The target is the endoribonuclease YbeY from Bacillota.

Target sequence: MSLVIDFFDETEEVKEEYVNMIRELLEKAAQMEGVEDGTELSVTFVDNERIREINRDYRGKDQPTDVISFALEDMGEGEVEIIGADMPRMLGDLIISIPRTKEQAEEYGHSFDRELGFLALHGFLHLLGYDHMTEEDEKEMFGKQKEILGAFGLRR

Starting minibinder sequence: MSDEEIEQVIEMLDRMLDKRREMIEAGRRGLYILVRASMGRIRRSLKLLMEKAGDREEFRKRVGELFEKFDEVAEEFEKMKKKLEEEEARQ

Computed backbone of the complex, before any changes:
Amino acid sequence: MSLVIDFFDETEEVKEEYVNMIRELLEKAAQMEGVEDGTELSVTFVDNERIREINRDYRGKDQPTDVISFALEDMGEGEVEIIGADMPRMLGDLIISIPRTKEQAEEYGHSFDRELGFLALHGFLHLLGYDHMTEEDEKEMFGKQKEILGAFGLRR
Amino acid sequence: MSDEEIEQVIEMLDRMLDKRREMIEAGRRGLYILVRASMGRIRRSLKLLMEKAGDREEFRKRVGELFEKFDEVAEEFEKMKKKLEEEEARQ
């Protein structure tokens, strides 16, 4: 099982080892969720000011956040509902704030890589269609996150 | 791929390019990342679609036109990027 992930790092702080960890984690998640080979997404690492600008310009919320998921389906572009499996599925984009990840890691007592992995996985599940509009949906999504992180071996 | 499937993908990619063009014309810093993030996958999809069109000359022509449109959008994106970098440097 393999994903096609385009990574962009505007902070120039994310070491290759963390990019590799995210790739492996998301590929494990894709395997566990039955995601088709060749499915595409992007992950961009940014600072707080940048993610605030994105949140403001696209979502109308002028405040920083830790992760933003832009599902192509939600943007009216949708994954191609194409009969057959000849074209790769396109999920969308993840935007992750590195400073916010560091702050949350310290706040929660997590390593930086544990928090980064959690945010990337959280965003990935949103791209797959999980949400938390109800308590049942939230419980399902949280349960999936715990299961995948445990299978991957990402420590607290 | 059937003719109908190729047609649907052509129309989808065309809309995606139109949307990126709109984002570029808006000129907002927060939209730049979304344009950049999508250009690679759009290009990969165009390449694969040309392969799937095979010998169907009419579809090959239309996909070729989409490649030309992609190149135009990519050039517009680079101009926006340069303009935003120049504005940042003056502040």

All structures and outcomes here are computed, with each sequence change judged from a modelled interface rather than measured.

The first variant is M1F+L31M+R36K, and computed binding goes down. The binder's R36, on helix 2, lies against the target's F8 and forms a salt bridge with its E10. Lysine keeps the charge but retains only the F8 contact. Binder M31 still meets target Y58 but no longer D57, and F1 at the N-terminus lacks the backbone hydrogen bond to target D86. With three small losses together, none can be singled out.

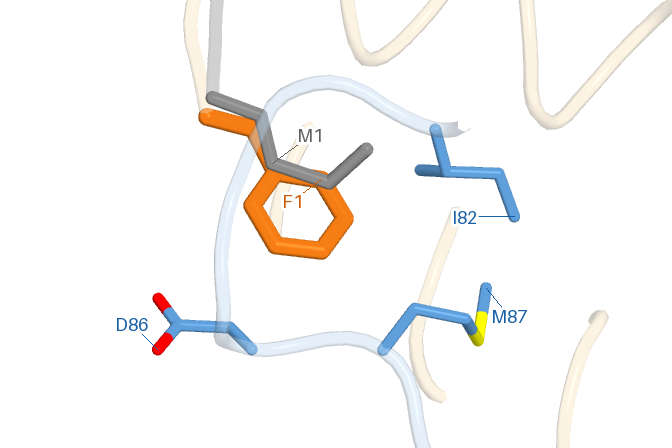
M1F is shown near target I82, D86 and M87, with the old side chain in gray, the new one in orange and target residues in blue. Dashes in these pictures mark polar contacts in a single prediction; the description keeps to bonds found in a majority of the models.

With K19L+L31Q+I33L, computed binding drops sharply. Binder I33 sits against the target's T44 and I54, whereas leucine, which branches one carbon further out, leaves both for E10 and R50. Trading that packing for charged neighbours may be costly. Binder Q31 also lets go of target D57, and the backbone hydrogen bond from binder R29 to target R50 disappears. On helix 1, L19 makes closer contact with target E77.

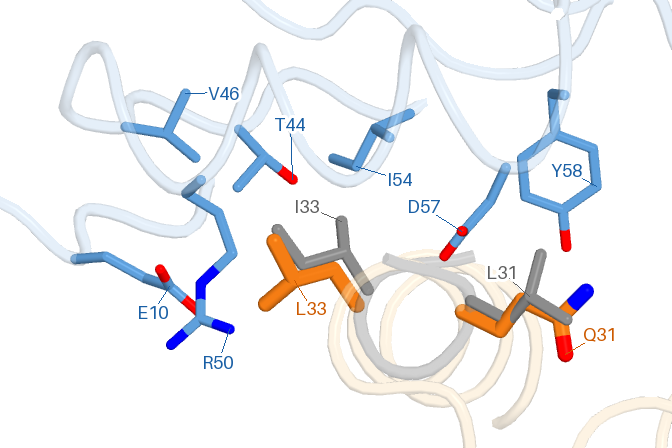
I33L and L31Q are shown with target E10, T44, R50, I54, D57 and Y58.

R29H+L34F+R36I leaves computed binding about level. Phenylalanine at binder position 34 meets the same target aromatics as leucine, Y58 and F70, so this patch seems to accept a larger hydrophobic group. Binder H29 keeps the backbone bond to target R50 but loses E53, and I36 keeps target F8 but loses E10. Either the E10 salt bridge is dispensable here or another substitution makes up for it.

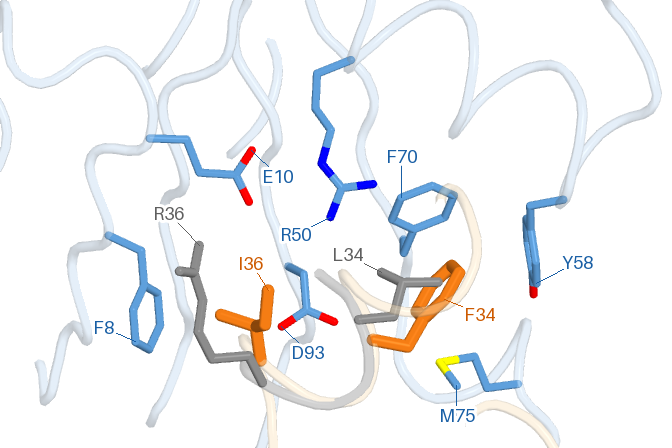
L34F and R36I are shown with target F8, E10, Y58 and F70.

Computed binding goes down for R29K+R41N. The binder's R41, further along helix 2, rests on target M90 and pairs with D93. Asparagine, short and neutral, keeps the M90 contact but cannot form the salt bridge. That is a plausible cause, although binder K29 also loses contact with target E53.

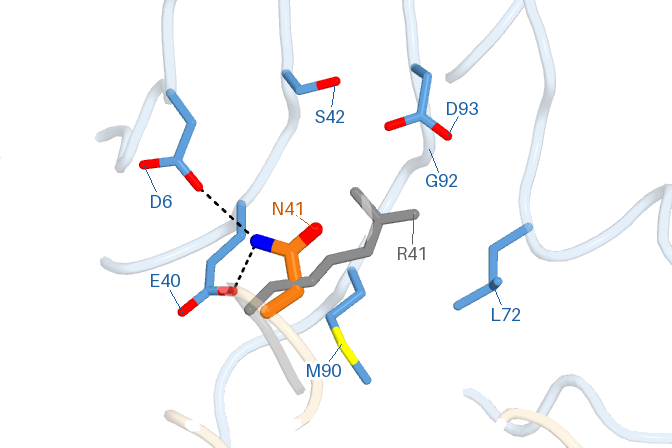
R41N is shown with target E40, L72, M90 and D93.

For G30P+A37I, computed binding falls a long way, and the complex cannot be placed with confidence. In the parent sequence, G30 sits near the start of helix 2 and makes a backbone hydrogen bond to target D57. Proline has no amide hydrogen to donate and restricts the backbone. Binder A37 just grazes target D6, F8, S42 and D93, so isoleucine might crowd that surface. Both explanations are inferred from the parent alone.

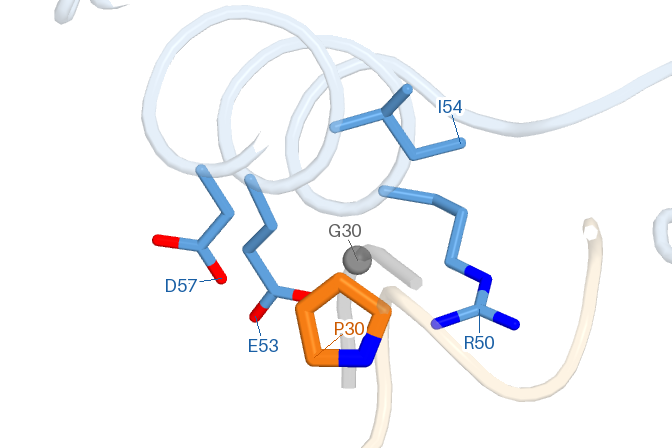
G30P is shown with target R50, E53, I54 and D57.

G30K+L31K sends computed binding steeply down, again without a reliable model of the complex. Target E53 and D57 are nearby, so positive charge might look suitable, but so is the target's R50. A long side chain may not fit where the binder's glycine approaches D57, and the second lysine replaces a leucine lying against target Y58.

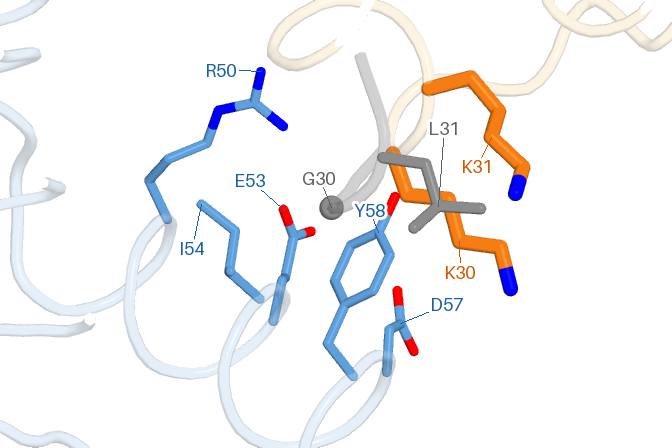
G30K and L31K are shown with target R50, E53, D57 and Y58.

Next comes G30Q+L31M+I33V, for which computed binding goes down. Binder Q30 touches target E53 and hydrogen-bonds to D57, replacing glycine's backbone bond. V33 keeps target T44 and I54 and adds R50, while M31 again loses D57. The binder's R28 shifts from packing against D57 to a salt bridge with it. These contacts look reasonable and do not explain the decline.

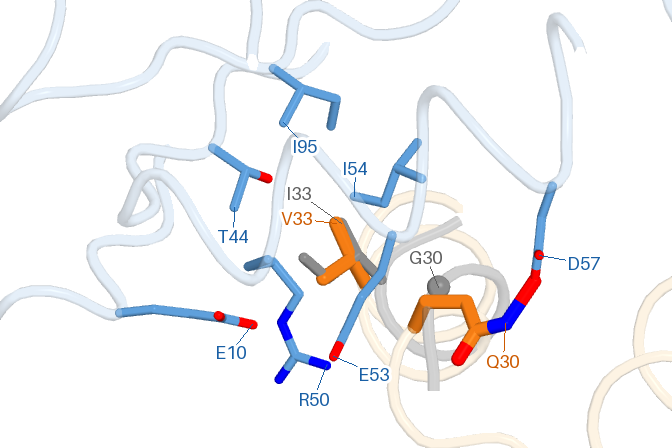
I33V and G30Q are shown with target T44, R50, E53, I54 and D57.

With R20K+I33T, computed binding goes up, and this variant becomes the parent sequence. Threonine is branched at the same carbon as isoleucine and preserves the packing against target T44 and I54, while its hydroxyl adds a hydrogen bond to E10. That dual character seems suited to a site bordered by charged residues. On helix 1, K20 loses arginine's salt bridge to target E77, and binder M12 picks up target I82. T33 is the more appealing explanation, but it is not tested alone.

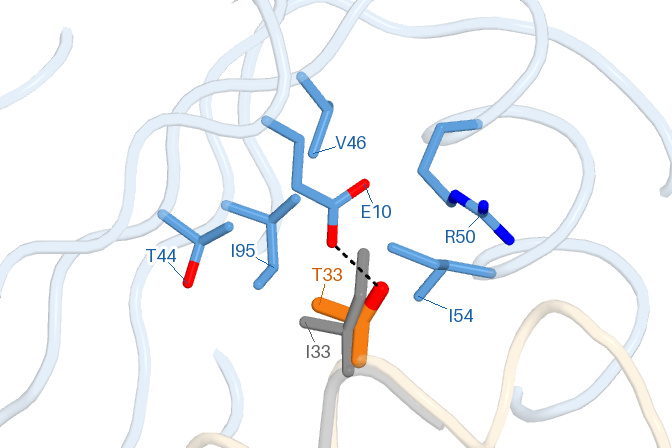
I33T is shown with target E10, T44, R50 and I54.

Computed binding rises with R28K+R36Y+S45A, and all three substitutions are carried forward. Binder Y36 keeps the contacts with target F8 and E10, exchanges the salt bridge for a hydrogen bond, and reaches T44 as well. A flat ring with a polar tip may suit this mixed surface. The other changes are quieter: K28, in the loop before helix 2, still rests on target D57, and A45 only brushes target M87 and M90, as serine does. Alanine could help by favoring the helix, so the credit remains shared.

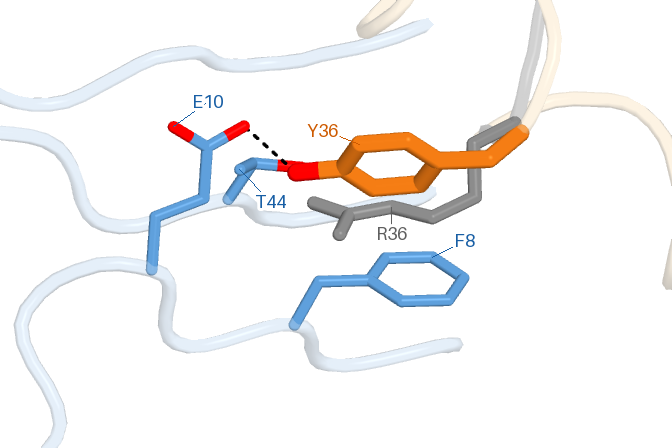
R36Y is shown with target F8, E10 and T44.

K28R+G30P brings a large fall in computed binding. Binder P30 loses the backbone bond to target D57 and only skims R50. Its neighbours suffer too: R28 hardly reaches D57, L31 loses it, and R29 and T33 give up their hydrogen bonds to target R50. Proline probably disturbs how the whole start of helix 2 sits.

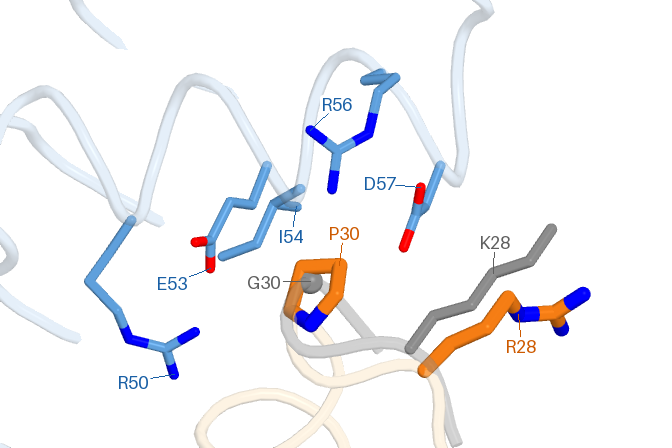
G30P and K28R are shown with target R50, E53 and D57.

Computed binding also goes far down for G30P+S38R. Binder S38 has no consistent partner, whereas arginine reaches target L72 and M90 and forms salt bridges with E79 and D93. Meanwhile P30 trades the bond to target D57 for contact with E53, and binder K28 and L31 both lose D57. Proline at 30 is common to three steep declines, which makes it the leading suspect.

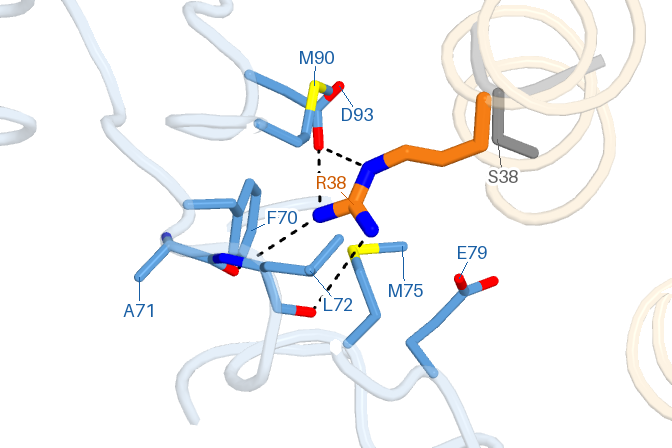
S38R is shown with target L72, E79, M90 and D93.

In K28R+Y36R+S38R, computed binding goes down. Binder R28 holds target D57 much as lysine does. R36 regains the salt bridge with target E10 but gives up tyrosine's contact with T44, and R38 pairs with target D93. Since the binder's R41 already uses D93, a second arginine may be competing for the same partner.

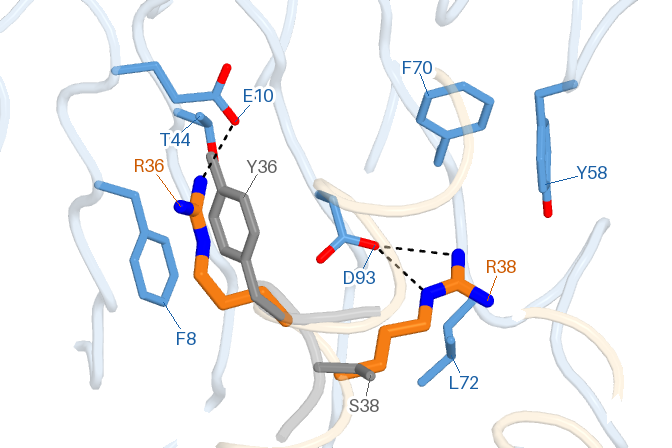
Y36R and S38R are shown with target F8, E10, T44 and D93.

Y36R+S38R, which leaves K28 in place, likewise lowers computed binding, so K28R is not needed for the decline. Binder R38 now forms salt bridges with target E77, E79 and D93, touches M75 and hydrogen-bonds to the F70 backbone. R36 again lacks target T44, while binder M23 and Y32 lose target Y58 and R50, respectively. The new charge pairs may not repay the cost of removing water from them and rearranging the interface.

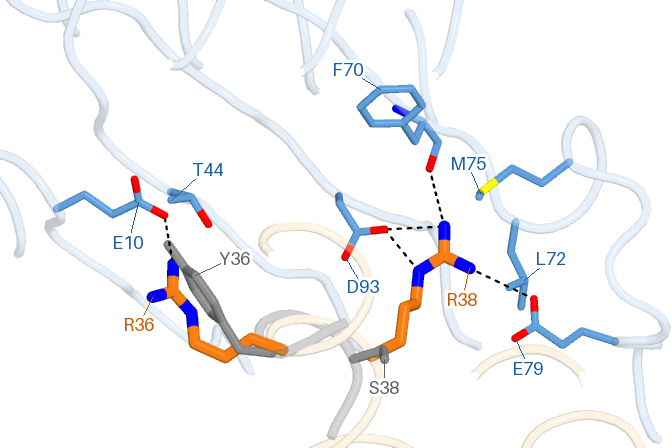
Y36R and S38R are shown with target E10, T44, F70, M75, E79 and D93.

With L31F+Y32D+R44N, computed binding drops heavily. The binder's R44 lies against target V4 and bridges both D6 and E40, and asparagine keeps none of this. Binder F31 retains target D57 and Y58, and D32 forms a salt bridge with target R50, but the nearby binder Y36 loses target E10 and T44. Removing R44 is a likely contributor, though the disturbance around Y36 could matter too.

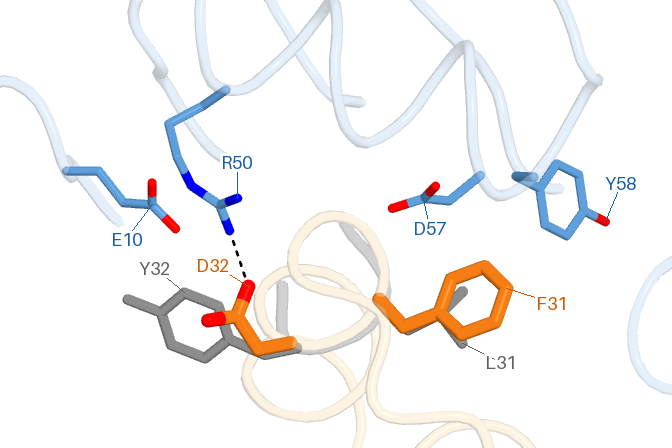
L31F and Y32D are shown with target E10, R50, D57 and Y58.

Computed binding goes down with T33I+Y36I+L48V. In the parent sequence, T33 hydrogen-bonds to target E10 and R50; isoleucine adds contact with I95 but can make neither bond. Binder I36 keeps only target F8, and V48 still touches target M87. Neither 33 nor 36 now offers E10 a polar partner, which suggests that hydrophobic packing alone serves this patch less well.

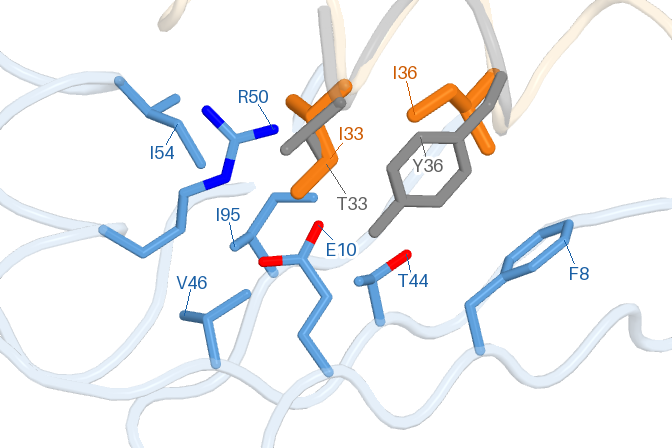
T33I and Y36I are shown with target F8, E10, T44, R50 and I95.

K28Y+L31E+K52E takes computed binding far down and yields no dependable binding geometry. In the parent sequence, K28 and L31 touch target D57, and K52 touches target D86. The variant removes two positive charges and puts glutamates where they would face both aspartates, so repulsion is a reasonable guess.

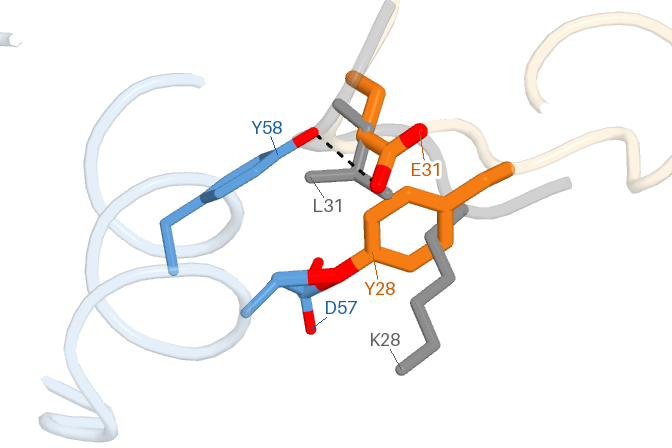
K28Y and L31E are shown with target D57 and Y58.

For M1G+K28R+A45M, computed binding declines. Binder M45 settles against target M87 and M90, which alanine hardly reaches, and R28 keeps target D57. However, G1 loses methionine's contacts with target D86 and M87, and binder Y36 slips off target T44. The added packing does not appear to offset these losses, and whether A45M would help alone is unresolved.

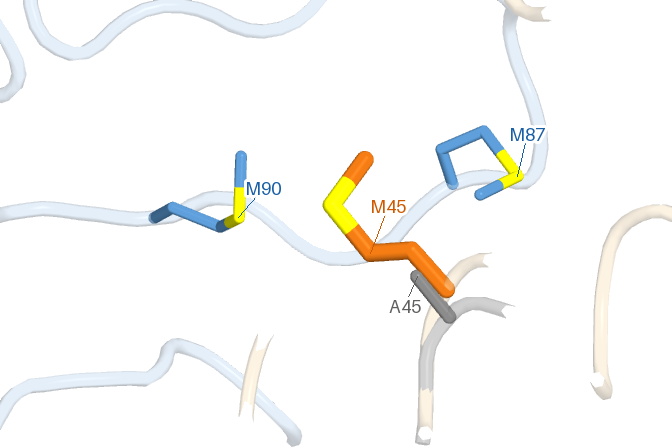
A45M is shown with target M87 and M90.

L31N+Y36R+V73L moves computed binding up and becomes the parent sequence. Binder N31 replaces leucine's packing against target D57 and Y58 with a hydrogen bond to Y58, and R36 restores the salt bridge to target E10. L73, on helix 3, has no steady contact with the target, yet E88 on the same helix gains a salt bridge to target R50. The backbone bonds from binder R29 and G30 vanish, so they are not essential. This end of the binder may have reseated itself, and no single substitution can claim the gain. Y36R appearing here also casts more suspicion on S38R in the earlier declines.

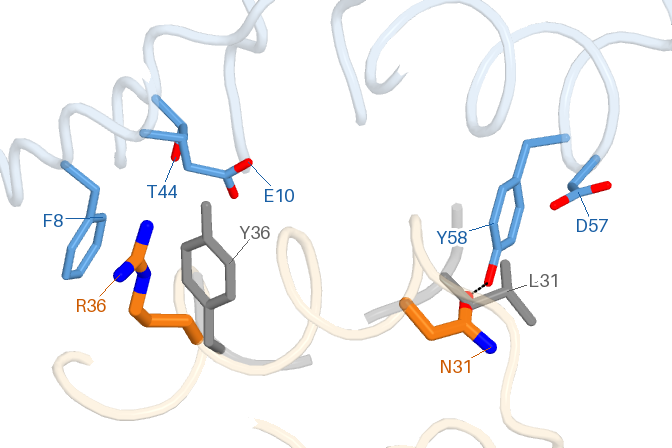
Y36R and L31N are shown with target F8, E10, D57 and Y58.

That variant is the best overall, with a confidently modelled interface and computed binding far above the start. It carries R20K+R28K+L31N+I33T+S45A+V73L, with position 36 back at arginine. In its model, binder K20 does form a salt bridge with target E77.

Final sequence: MSDEEIEQVIEMLDRMLDKKREMIEAGKRGNYTLVRASMGRIRRALKLLMEKAGDREEFRKRVGELFEKFDELAEEFEKMKKKLEEEEARQ

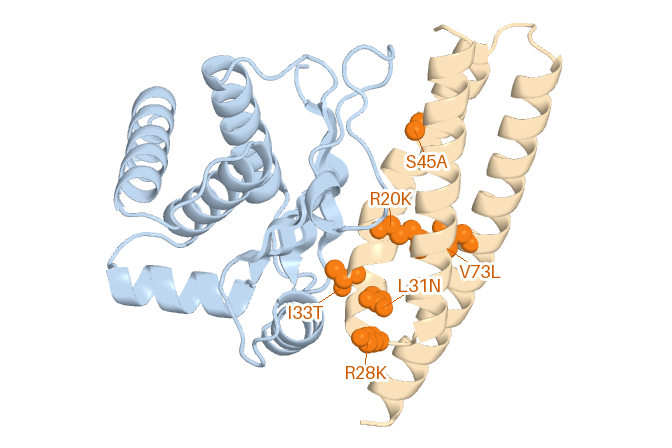
The final complex is shown with the target in pale blue, the binder in pale orange and side chains that differ from the start as orange spheres.

The predictions favor a binder whose helix 2 combines hydrophobic packing with well-placed polar groups, bearing in mind that every variant changes several positions. Binder position 33 does best with threonine, which covers target T44 and I54 while hydrogen-bonding to E10 and R50. Position 34 suits leucine, or possibly phenylalanine, against target Y58 and F70. At 36, arginine or tyrosine can engage both target F8 and E10, and asparagine at 31 can hydrogen-bond to target Y58. Arginines at 41 and 44 are worth keeping for target D93 and for D6 and E40, respectively. Around the edges, the preferred design keeps binder M1, V9 and L48 against target M87, lysines beside target D57 and D86, and binder E88 opposite target R50.

The predictions argue against replacing binder G30, especially with proline, and against putting acidic residues next to the target's aspartates. They also discourage trading binder R41 or R44 for short neutral residues, enlarging A37, or adding arginine at 38, however many salt bridges it appears to make.